# Side-chain substitutions in a minibinder against a DUF306 domain

An exposed loop that mixes charged and nonpolar residues sets a binder two chemical tasks: covering greasy side chains, and finding partners for the polar groups that lose water in the process. The site considered here, on a DUF306 domain-containing protein from Usitatibacter rugosus, combines such a loop with a neighboring helical surface. All structures and binding outcomes below are computed, and none comes from an assay.

Target sequence: MPEPVTLAGTGWTVPGAANPGAAARLEFSTTGRVTGFTGCNMLTGSYTYDGDRLEVAAATTKRACLGAGNEAEALMLAILAGRPRAAISGNKLILTTPDGKRLELDRN

Starting binder, a 75-residue minibinder: SFAMSAEQMKEFKKQFKRYYRYIRKVNPNLSEKELRKFMKRFVMKFFLRNGIMSEDDEDDFEVNEEDLEELMAAQ

Structure prediction before any mutation:
């Protein structure tokens, strides 16, 4: 039986951004809300986590990014839409979709 | 979302460069501010033409100004 992963009440940031304001990030509330920044757009919505798969229903603001923010956003949205598994190891959250896409985030 | 695939981004940059050179050629005295307006309109039309954006989103369309400036400076 795998150890339960607790997303509720946690916040996470994707490393490697040029500055802290540009970093993609996610916050999971204790009430089933998710908020964040894709690397390009603000994100808000709802999530459920059943201990195996993360389900996200979210909307973003509609800004176009033409550089590194575009790639960051594309990956985050593909991950969140892909019903990823969540694994927490120390200060790392790893989201992995069934098709093998992977996003690693650092605990805030 | 207005995220582009790597293939779309490559095609976008190619067409961006061609349009930038065209506008500069036919309007050599444009201010930087006015040139940015032409290039933003090009971005919007590329997004519409390639199915990245729907017509419903036109009024809310924004471009990251820093990214646009970087791309224009690389021409």
């Amino acid at each position: 039986m795998p150890e339960p992963v607790t997303l509720a009440g946690t916040g996470w940031t994707v490393p490697g951004a040029a500055n802290p304001g540009a970093a993609a990030r996610l916050e999971f509330s204790t009430t089933g809300r998710v908020t964040g920044f894709t690397g390009c757009n603000m994100l808000t919505g709802s999530y459920t986590y059943d201990g195996d798969r993360l389900e996200v229903a979210a909307a973003t603001t509609k800004r176009a990014c033409l550089g590194a923010g575009n790639e960051a956003e594309a990956l985050m949205l593909a991950i969140l839409a892909g019903r990823p598994r969540a694994a927490i190891s120390g200060n790392k959250l790893i989201l992995t979709t069934p098709d093998g896409k992977r996003l690693e985030l650092d605990r805030n | 979302s207005f995220a582009m695939s790597a293939e779309q981004m490559k095609e976008f940059k190619k067409q961006f460069k061609r349009y930038y050179r065209y506008i500069r050629k036919v309007n050599p005295n444009l201010s930087e501010k006015e040139l940015r307006k032409f290039m933003k309109r090009f971005v919007m039309k590329f997004f519409l033409r390639n199915g990245i954006m729907s017509e419903d989103d036109e009024d809310d369309f924004e471009v990251n100004e820093e990214d646009l400036e970087e791309l224009m400076a690389a021409q």

The target's loop presents K62, R63, A64, C65, L66 and G67, and its helical surface presents N70, E73, A74 and L77. In the starting model, binder M9, F12, V43, V63 and D67 surround target L66, while binder F2, F47 and F61 meet target A64. Binder E62 and N64 form backbone hydrogen bonds with that alanine, and the binder's N-terminal loop reaches target N70 and A74.

Each variant is made from, and compared with, the best design so far, called the incumbent. Substitutions always refer to the binder.

## S1E, D57N and L68T

Once S1E, D57N and L68T are made, the binder is predicted to grip far more loosely than the incumbent. Originally, N-terminal S1 grazes target T60, E73 and L77, D57 in helix 3 forms a salt bridge with target K62, and L68 in helix 4 brushes target L66. The variant cannot be placed reliably. Removing one acid's charge and adding another near target E73 could both hurt, but the effects are inseparable.

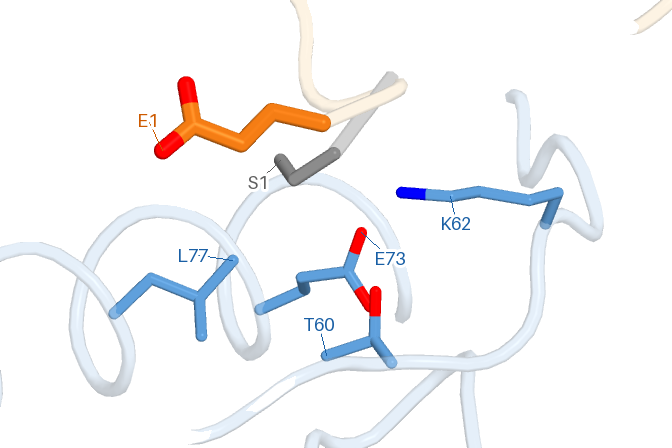
S1E is shown with the old side chain in gray, the new one in orange, and target T60, K62, E73 and L77 in blue. In every panel, a dashed line is a polar contact in that particular model; the discussion ignores those that don't recur across predictions.

## L68F

L68F should come out behind the incumbent in predicted binding. The helix 4 leucine has only marginal contact with target L66, and the phenylalanine variant yields no dependable bound structure. A rigid ring may fit this edge poorly, although no new contacts are available to confirm that.

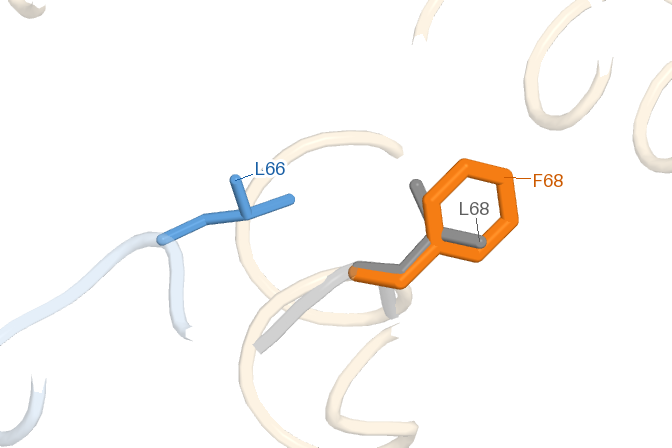
L68F is shown with target L66.

## E62A and N64G

E62A with N64G is a probable large impairment to modelled binding. Both original loop residues hydrogen-bond through their backbones to target A64, and N64 also lies against target R63 and C65. The variant's position on the target is uncertain. Alanine and glycine can still make backbone bonds, so lost side-chain contact or added loop flexibility is a plausible explanation.

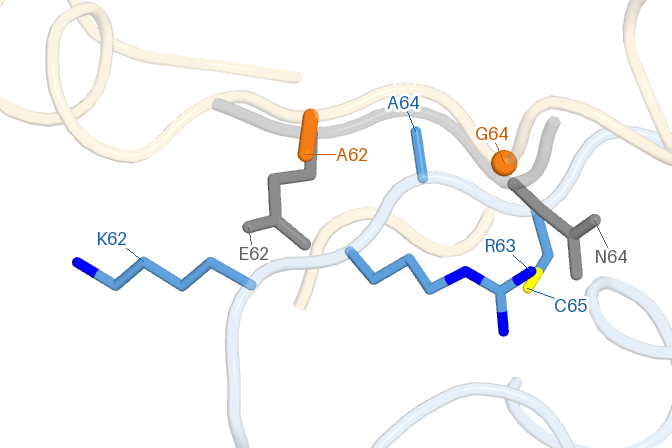
E62A and N64G are shown with target K62, R63, A64 and C65.

## F47Y

After F47Y, the binder is predicted to bind more tightly, and this variant becomes the incumbent. Either ring at this helix 2 position rests against target A64, so tyrosine preserves the nonpolar cover while adding a hydroxyl. Elsewhere, binder F2 loses its packing with target A64, binder V63 its packing with target L66, and binder D57 its salt bridge. These contacts do not explain the gain.

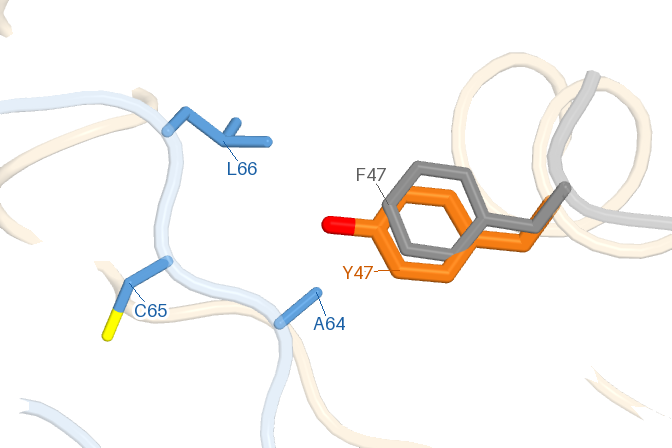
F47Y is shown with target A64, C65 and L66.

## F12Y and L71Y

With F12Y and L71Y, predicted binding deteriorates sharply. F12 in helix 1 sits against target L66, which L71 in helix 4 only skims, and no reliable complex emerges after the change. Tyrosine hydroxyls may be hard to satisfy around a buried leucine, but neither substitution can be blamed individually.

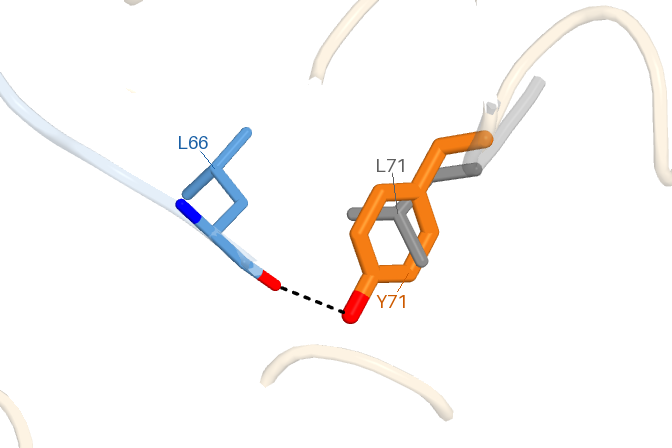
L71Y is shown with target L66.

## F12H, F61L and D67L

The computed effect of F12H, F61L and D67L is strongly unfavorable. In the incumbent, F12 covers target L66, loop residue F61 covers target A64, and D67 in helix 4 both contacts target L66 and hydrogen-bonds to its backbone. The variant has no trustworthy placement. It makes one ring more polar, removes another and discards a hydrogen-bonding carboxylate, any of which might matter.

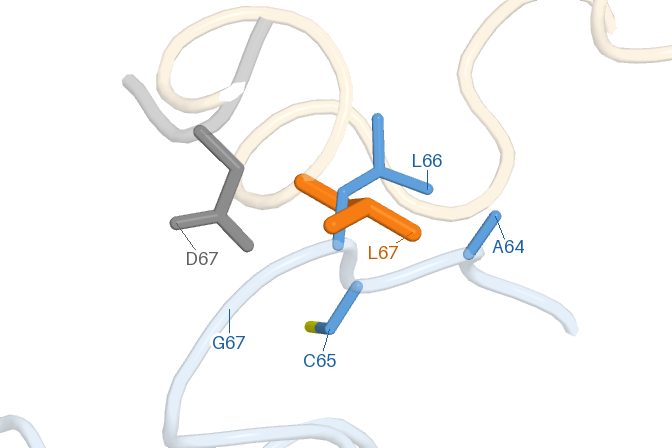
D67L is shown with target A64, C65, L66 and G67, with the variant laid onto the earlier design's pose.

## F2L, M4L and D60E

Once F2L, M4L and D60E are made, the binder is expected to grip more tightly, and all three are carried forward. In the N-terminal loop, L2 keeps the phenylalanine's contacts with target K62 and R63, and L4 keeps the backbone hydrogen bond to target N70. In helix 3, E60 lies against target K62, which aspartate scarcely reaches, while binder V43 loses its packing with target L66. Glutamate's extra length may help, but its contribution is not isolated.

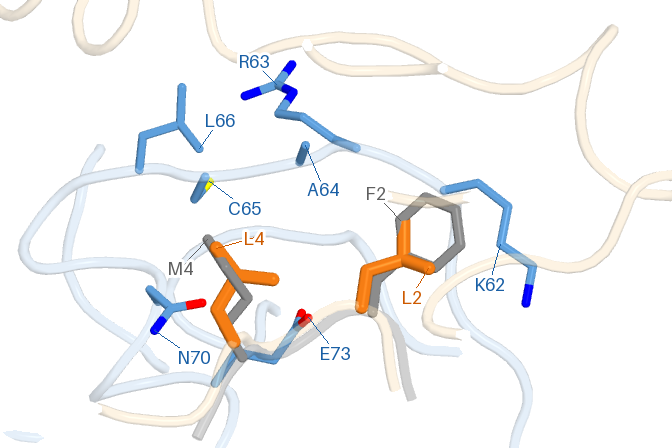
F2L and M4L are shown with target residues including K62, R63, A64 and N70.

## M9Q

M9Q should fall behind the incumbent in predicted binding. The helix 1 methionine spans target L66 and N70, whereas glutamine gives up both contacts and hydrogen-bonds to target E71. An exposed polar bond is apparently poor compensation for lost nonpolar packing.

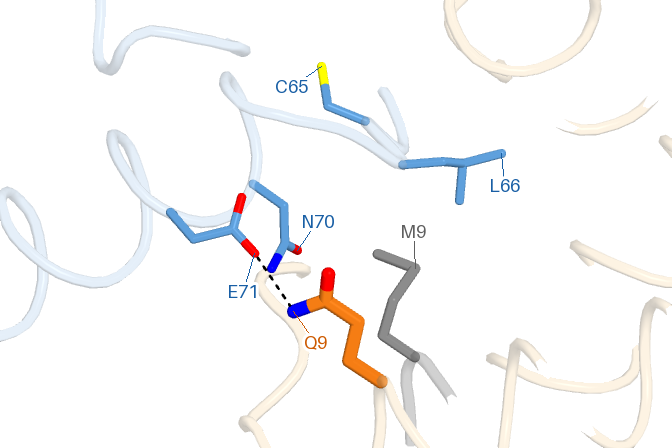
M9Q is shown with target C65, L66, N70 and E71.

## L2D, M9Y and Y47W

Combining L2D, M9Y and Y47W is predicted to impair binding severely. D2 leaves target K62 and R63 and merely grazes target L77. Y9 contacts target L66 and bonds to its backbone but loses target N70, while W47 reaches target L66 as well as A64.

Binder A3 gains contact with target E73, and binder V63 and L68 with target L66, but binder D67 loses its bond to target G67. The added packing seems not to offset these losses.

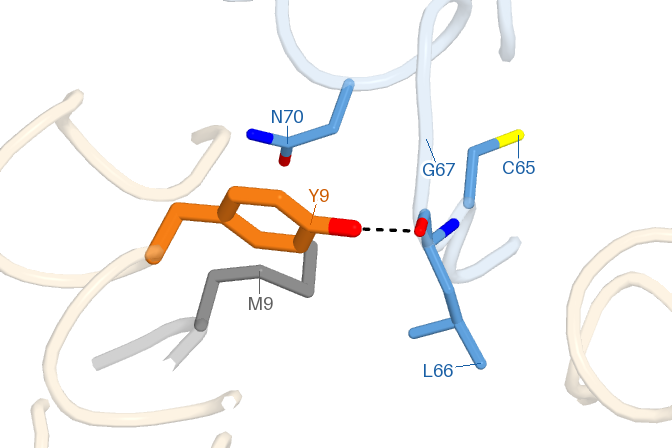
M9Y is shown with target C65, L66, G67 and N70.

## S1R, N64D and D67Y

After S1R, N64D and D67Y, the binder is expected to bind far more loosely. S1 is peripheral, near target E73 and L77, but N64 engages target R63, A64 and C65, and D67 bonds to the backbone of target L66 and G67. No convincing bound arrangement is found. Tyrosine probably cannot reproduce aspartate's compact hydrogen bonding, though the other substitutions may contribute.

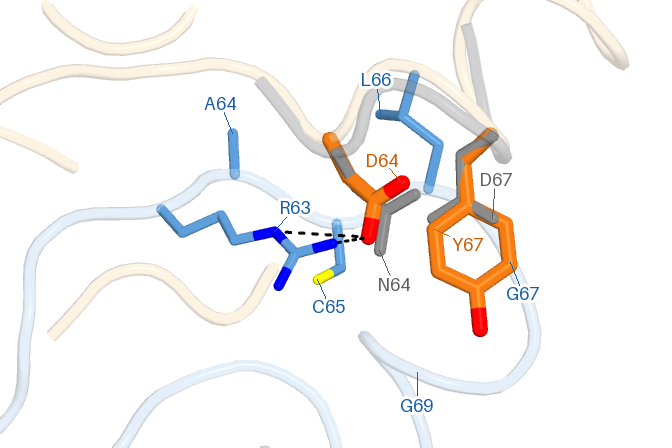
N64D and D67Y are shown with target residues including R63, A64, C65, L66 and G67.

## L2Q, Y47W and D67E

With L2Q, Y47W and D67E, modelled binding deteriorates. Q2 trades leucine's packing against target K62 and R63 for glancing contacts with target T60, T61, K62, E73 and L77. W47 again adds target L66 to A64, and the same gains appear at binder A3, V63 and L68. E67 keeps its interactions with target L66 but bonds to the backbone of target G69 instead of G67. Both polar replacements at binder position 2 lose packing, suggesting a preference for a nonpolar residue, though neither occurs alone.

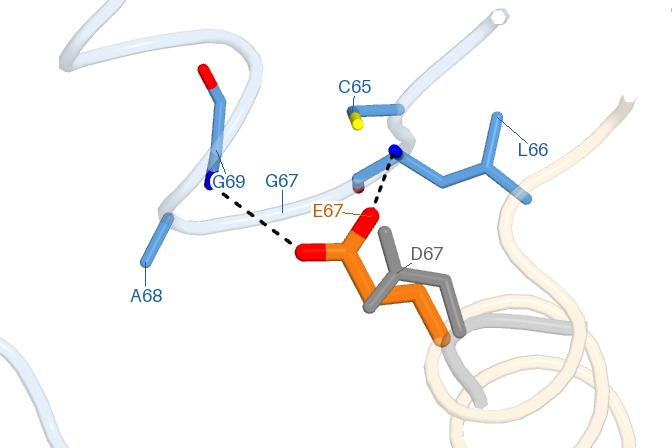
D67E is shown with target C65, L66, G67, A68 and G69.

## F61Y

The predicted effect of F61Y is strongly unfavorable. The loop's ring shifts from target A64 to K62, and binder L2 loses its packing with that lysine. Binder V43 and L71 gain contact with target L66, and binder E60 forms a salt bridge with target K62, yet the variant still trails. The hydroxyl may be poorly accommodated where phenylalanine sits.

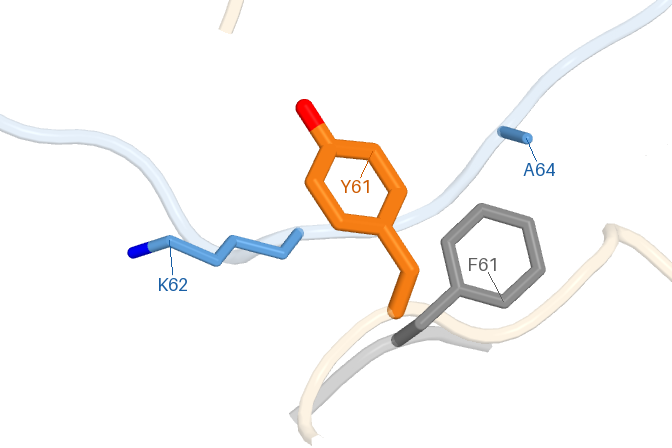
F61Y is shown with target K62 and A64.

## M9L and V43A

Once M9L and V43A are made, the binder is expected to grip more loosely. L9 retains target L66 but not N70, and alanine in helix 2 loses valine's faint contacts with target A64 and L66. Methionine's longer, flexible chain may bridge the site better, although V43A could also be responsible.

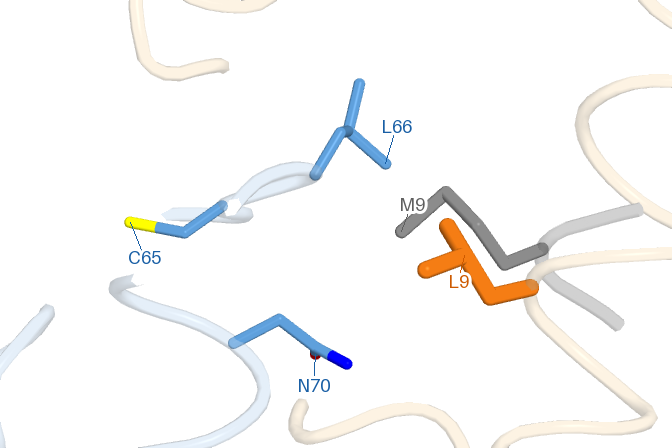
M9L is shown with target C65, L66 and N70.

## A3V

A3V should come out ahead in predicted binding, and it becomes the incumbent. Alanine in the N-terminal loop meets target A74, while valine reaches both A74 and E73. Binder L71 also settles against target L66. The two extra methyl groups plausibly cover more of the target helix without crowding it.

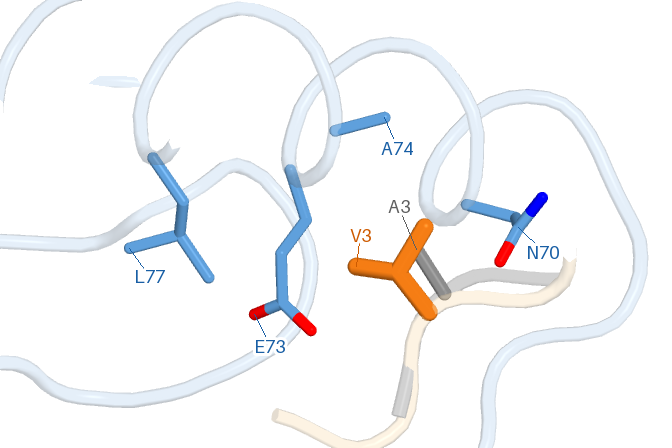
A3V is shown with target N70, E73, A74 and L77.

## F61Y in the V3 background

F61Y on the new incumbent is a probable impairment to computed binding. This time tyrosine stays against target A64, as phenylalanine does, so displacement cannot account for both results. A cost of burying the hydroxyl would fit both, but the contacts do not establish it.

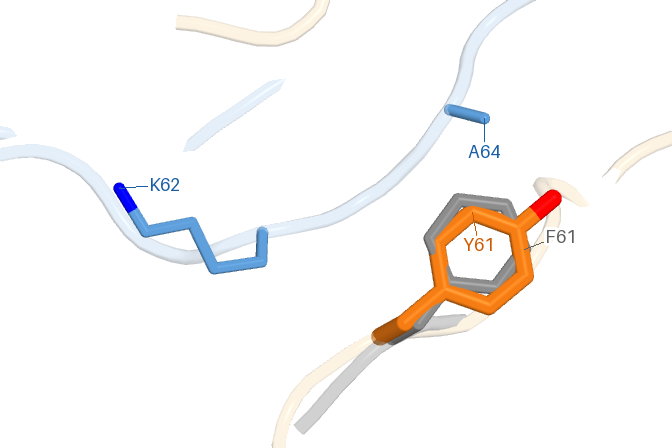
F61Y is shown with target K62 and A64.

## V3F, M9Y and V63R

After V3F, M9Y and V63R, the binder is predicted to bind much more loosely. In the incumbent, V3 meets target E73 and A74, M9 spans target L66 and N70, and loop residue V63 lightly touches target R63, A64 and L66. The variant's placement is unresolved. Two bulky rings may crowd the interface, and the added arginine may repel target R63.

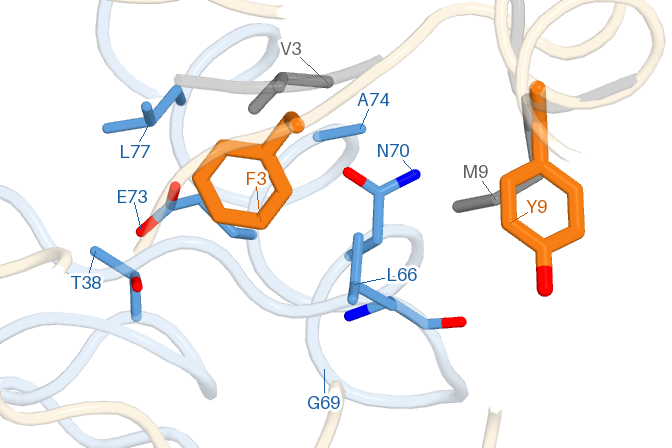
V3F and M9Y are shown with target residues including L66, N70, E73 and A74, with the variant laid onto the earlier design's pose.

## L30A and R36M

With L30A and R36M, predicted binding improves, and both are retained. Neither position 30, in a loop, nor position 36, in helix 2, makes persistent target contact before or after. An effect on the binder's own fold is possible, but the interface offers no explanation.

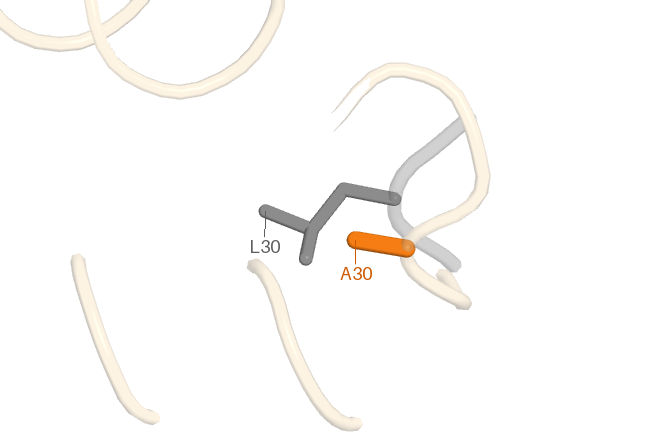
L30A is shown, with no target residue close enough to be drawn.

## The resulting design

The best design overall carries F2L, A3V, M4L, L30A, R36M, F47Y and D60E. Its interface is modelled with confidence, and its predicted binding is far better than that of the starting binder.

Final sequence: SLVLSAEQMKEFKKQFKRYYRYIRKVNPNASEKELMKFMKRFVMKFYLRNGIMSEDDEDEFEVNEEDLEELMAAQ

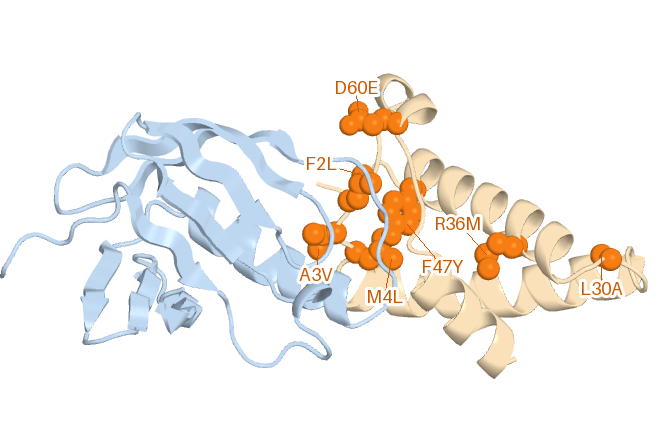
The final complex is shown with the target in pale blue, the binder in pale orange, and side chains that differ from the start as orange spheres.

## What the target asks of a binder

The predictions favor nonpolar cover for two target residues. Target L66 is enclosed by binder M9, F12, Y47 and L71, and target A64 by binder Y47 and F61. Methionine suits position 9, where it alone among the residues tried also lies against target N70. Tyrosine is preferred at position 47 but phenylalanine at 61, so a ring hydroxyl must be judged site by site.

The favored designs also pair with the target's backbone. Binder E62 bonds to target K62 and A64, binder N64 to target A64, and the short acid D67 to target L66 and G67. Binder D57 and E60 flank target K62. At the N-terminus, modest aliphatic residues fit: L2 against target K62 and R63, V3 against target E73 and A74, and L4 with its backbone bonded to target N70.

Single substitutions argue against glutamine at binder position 9, tyrosine at 61 and phenylalanine at 68. Combined substitutions argue more tentatively against polar residues at 2 and 12, large rings at 3 and 9, tryptophan at 47, and replacing E62, N64 or D67. Added contacts alone do not ensure better predicted binding.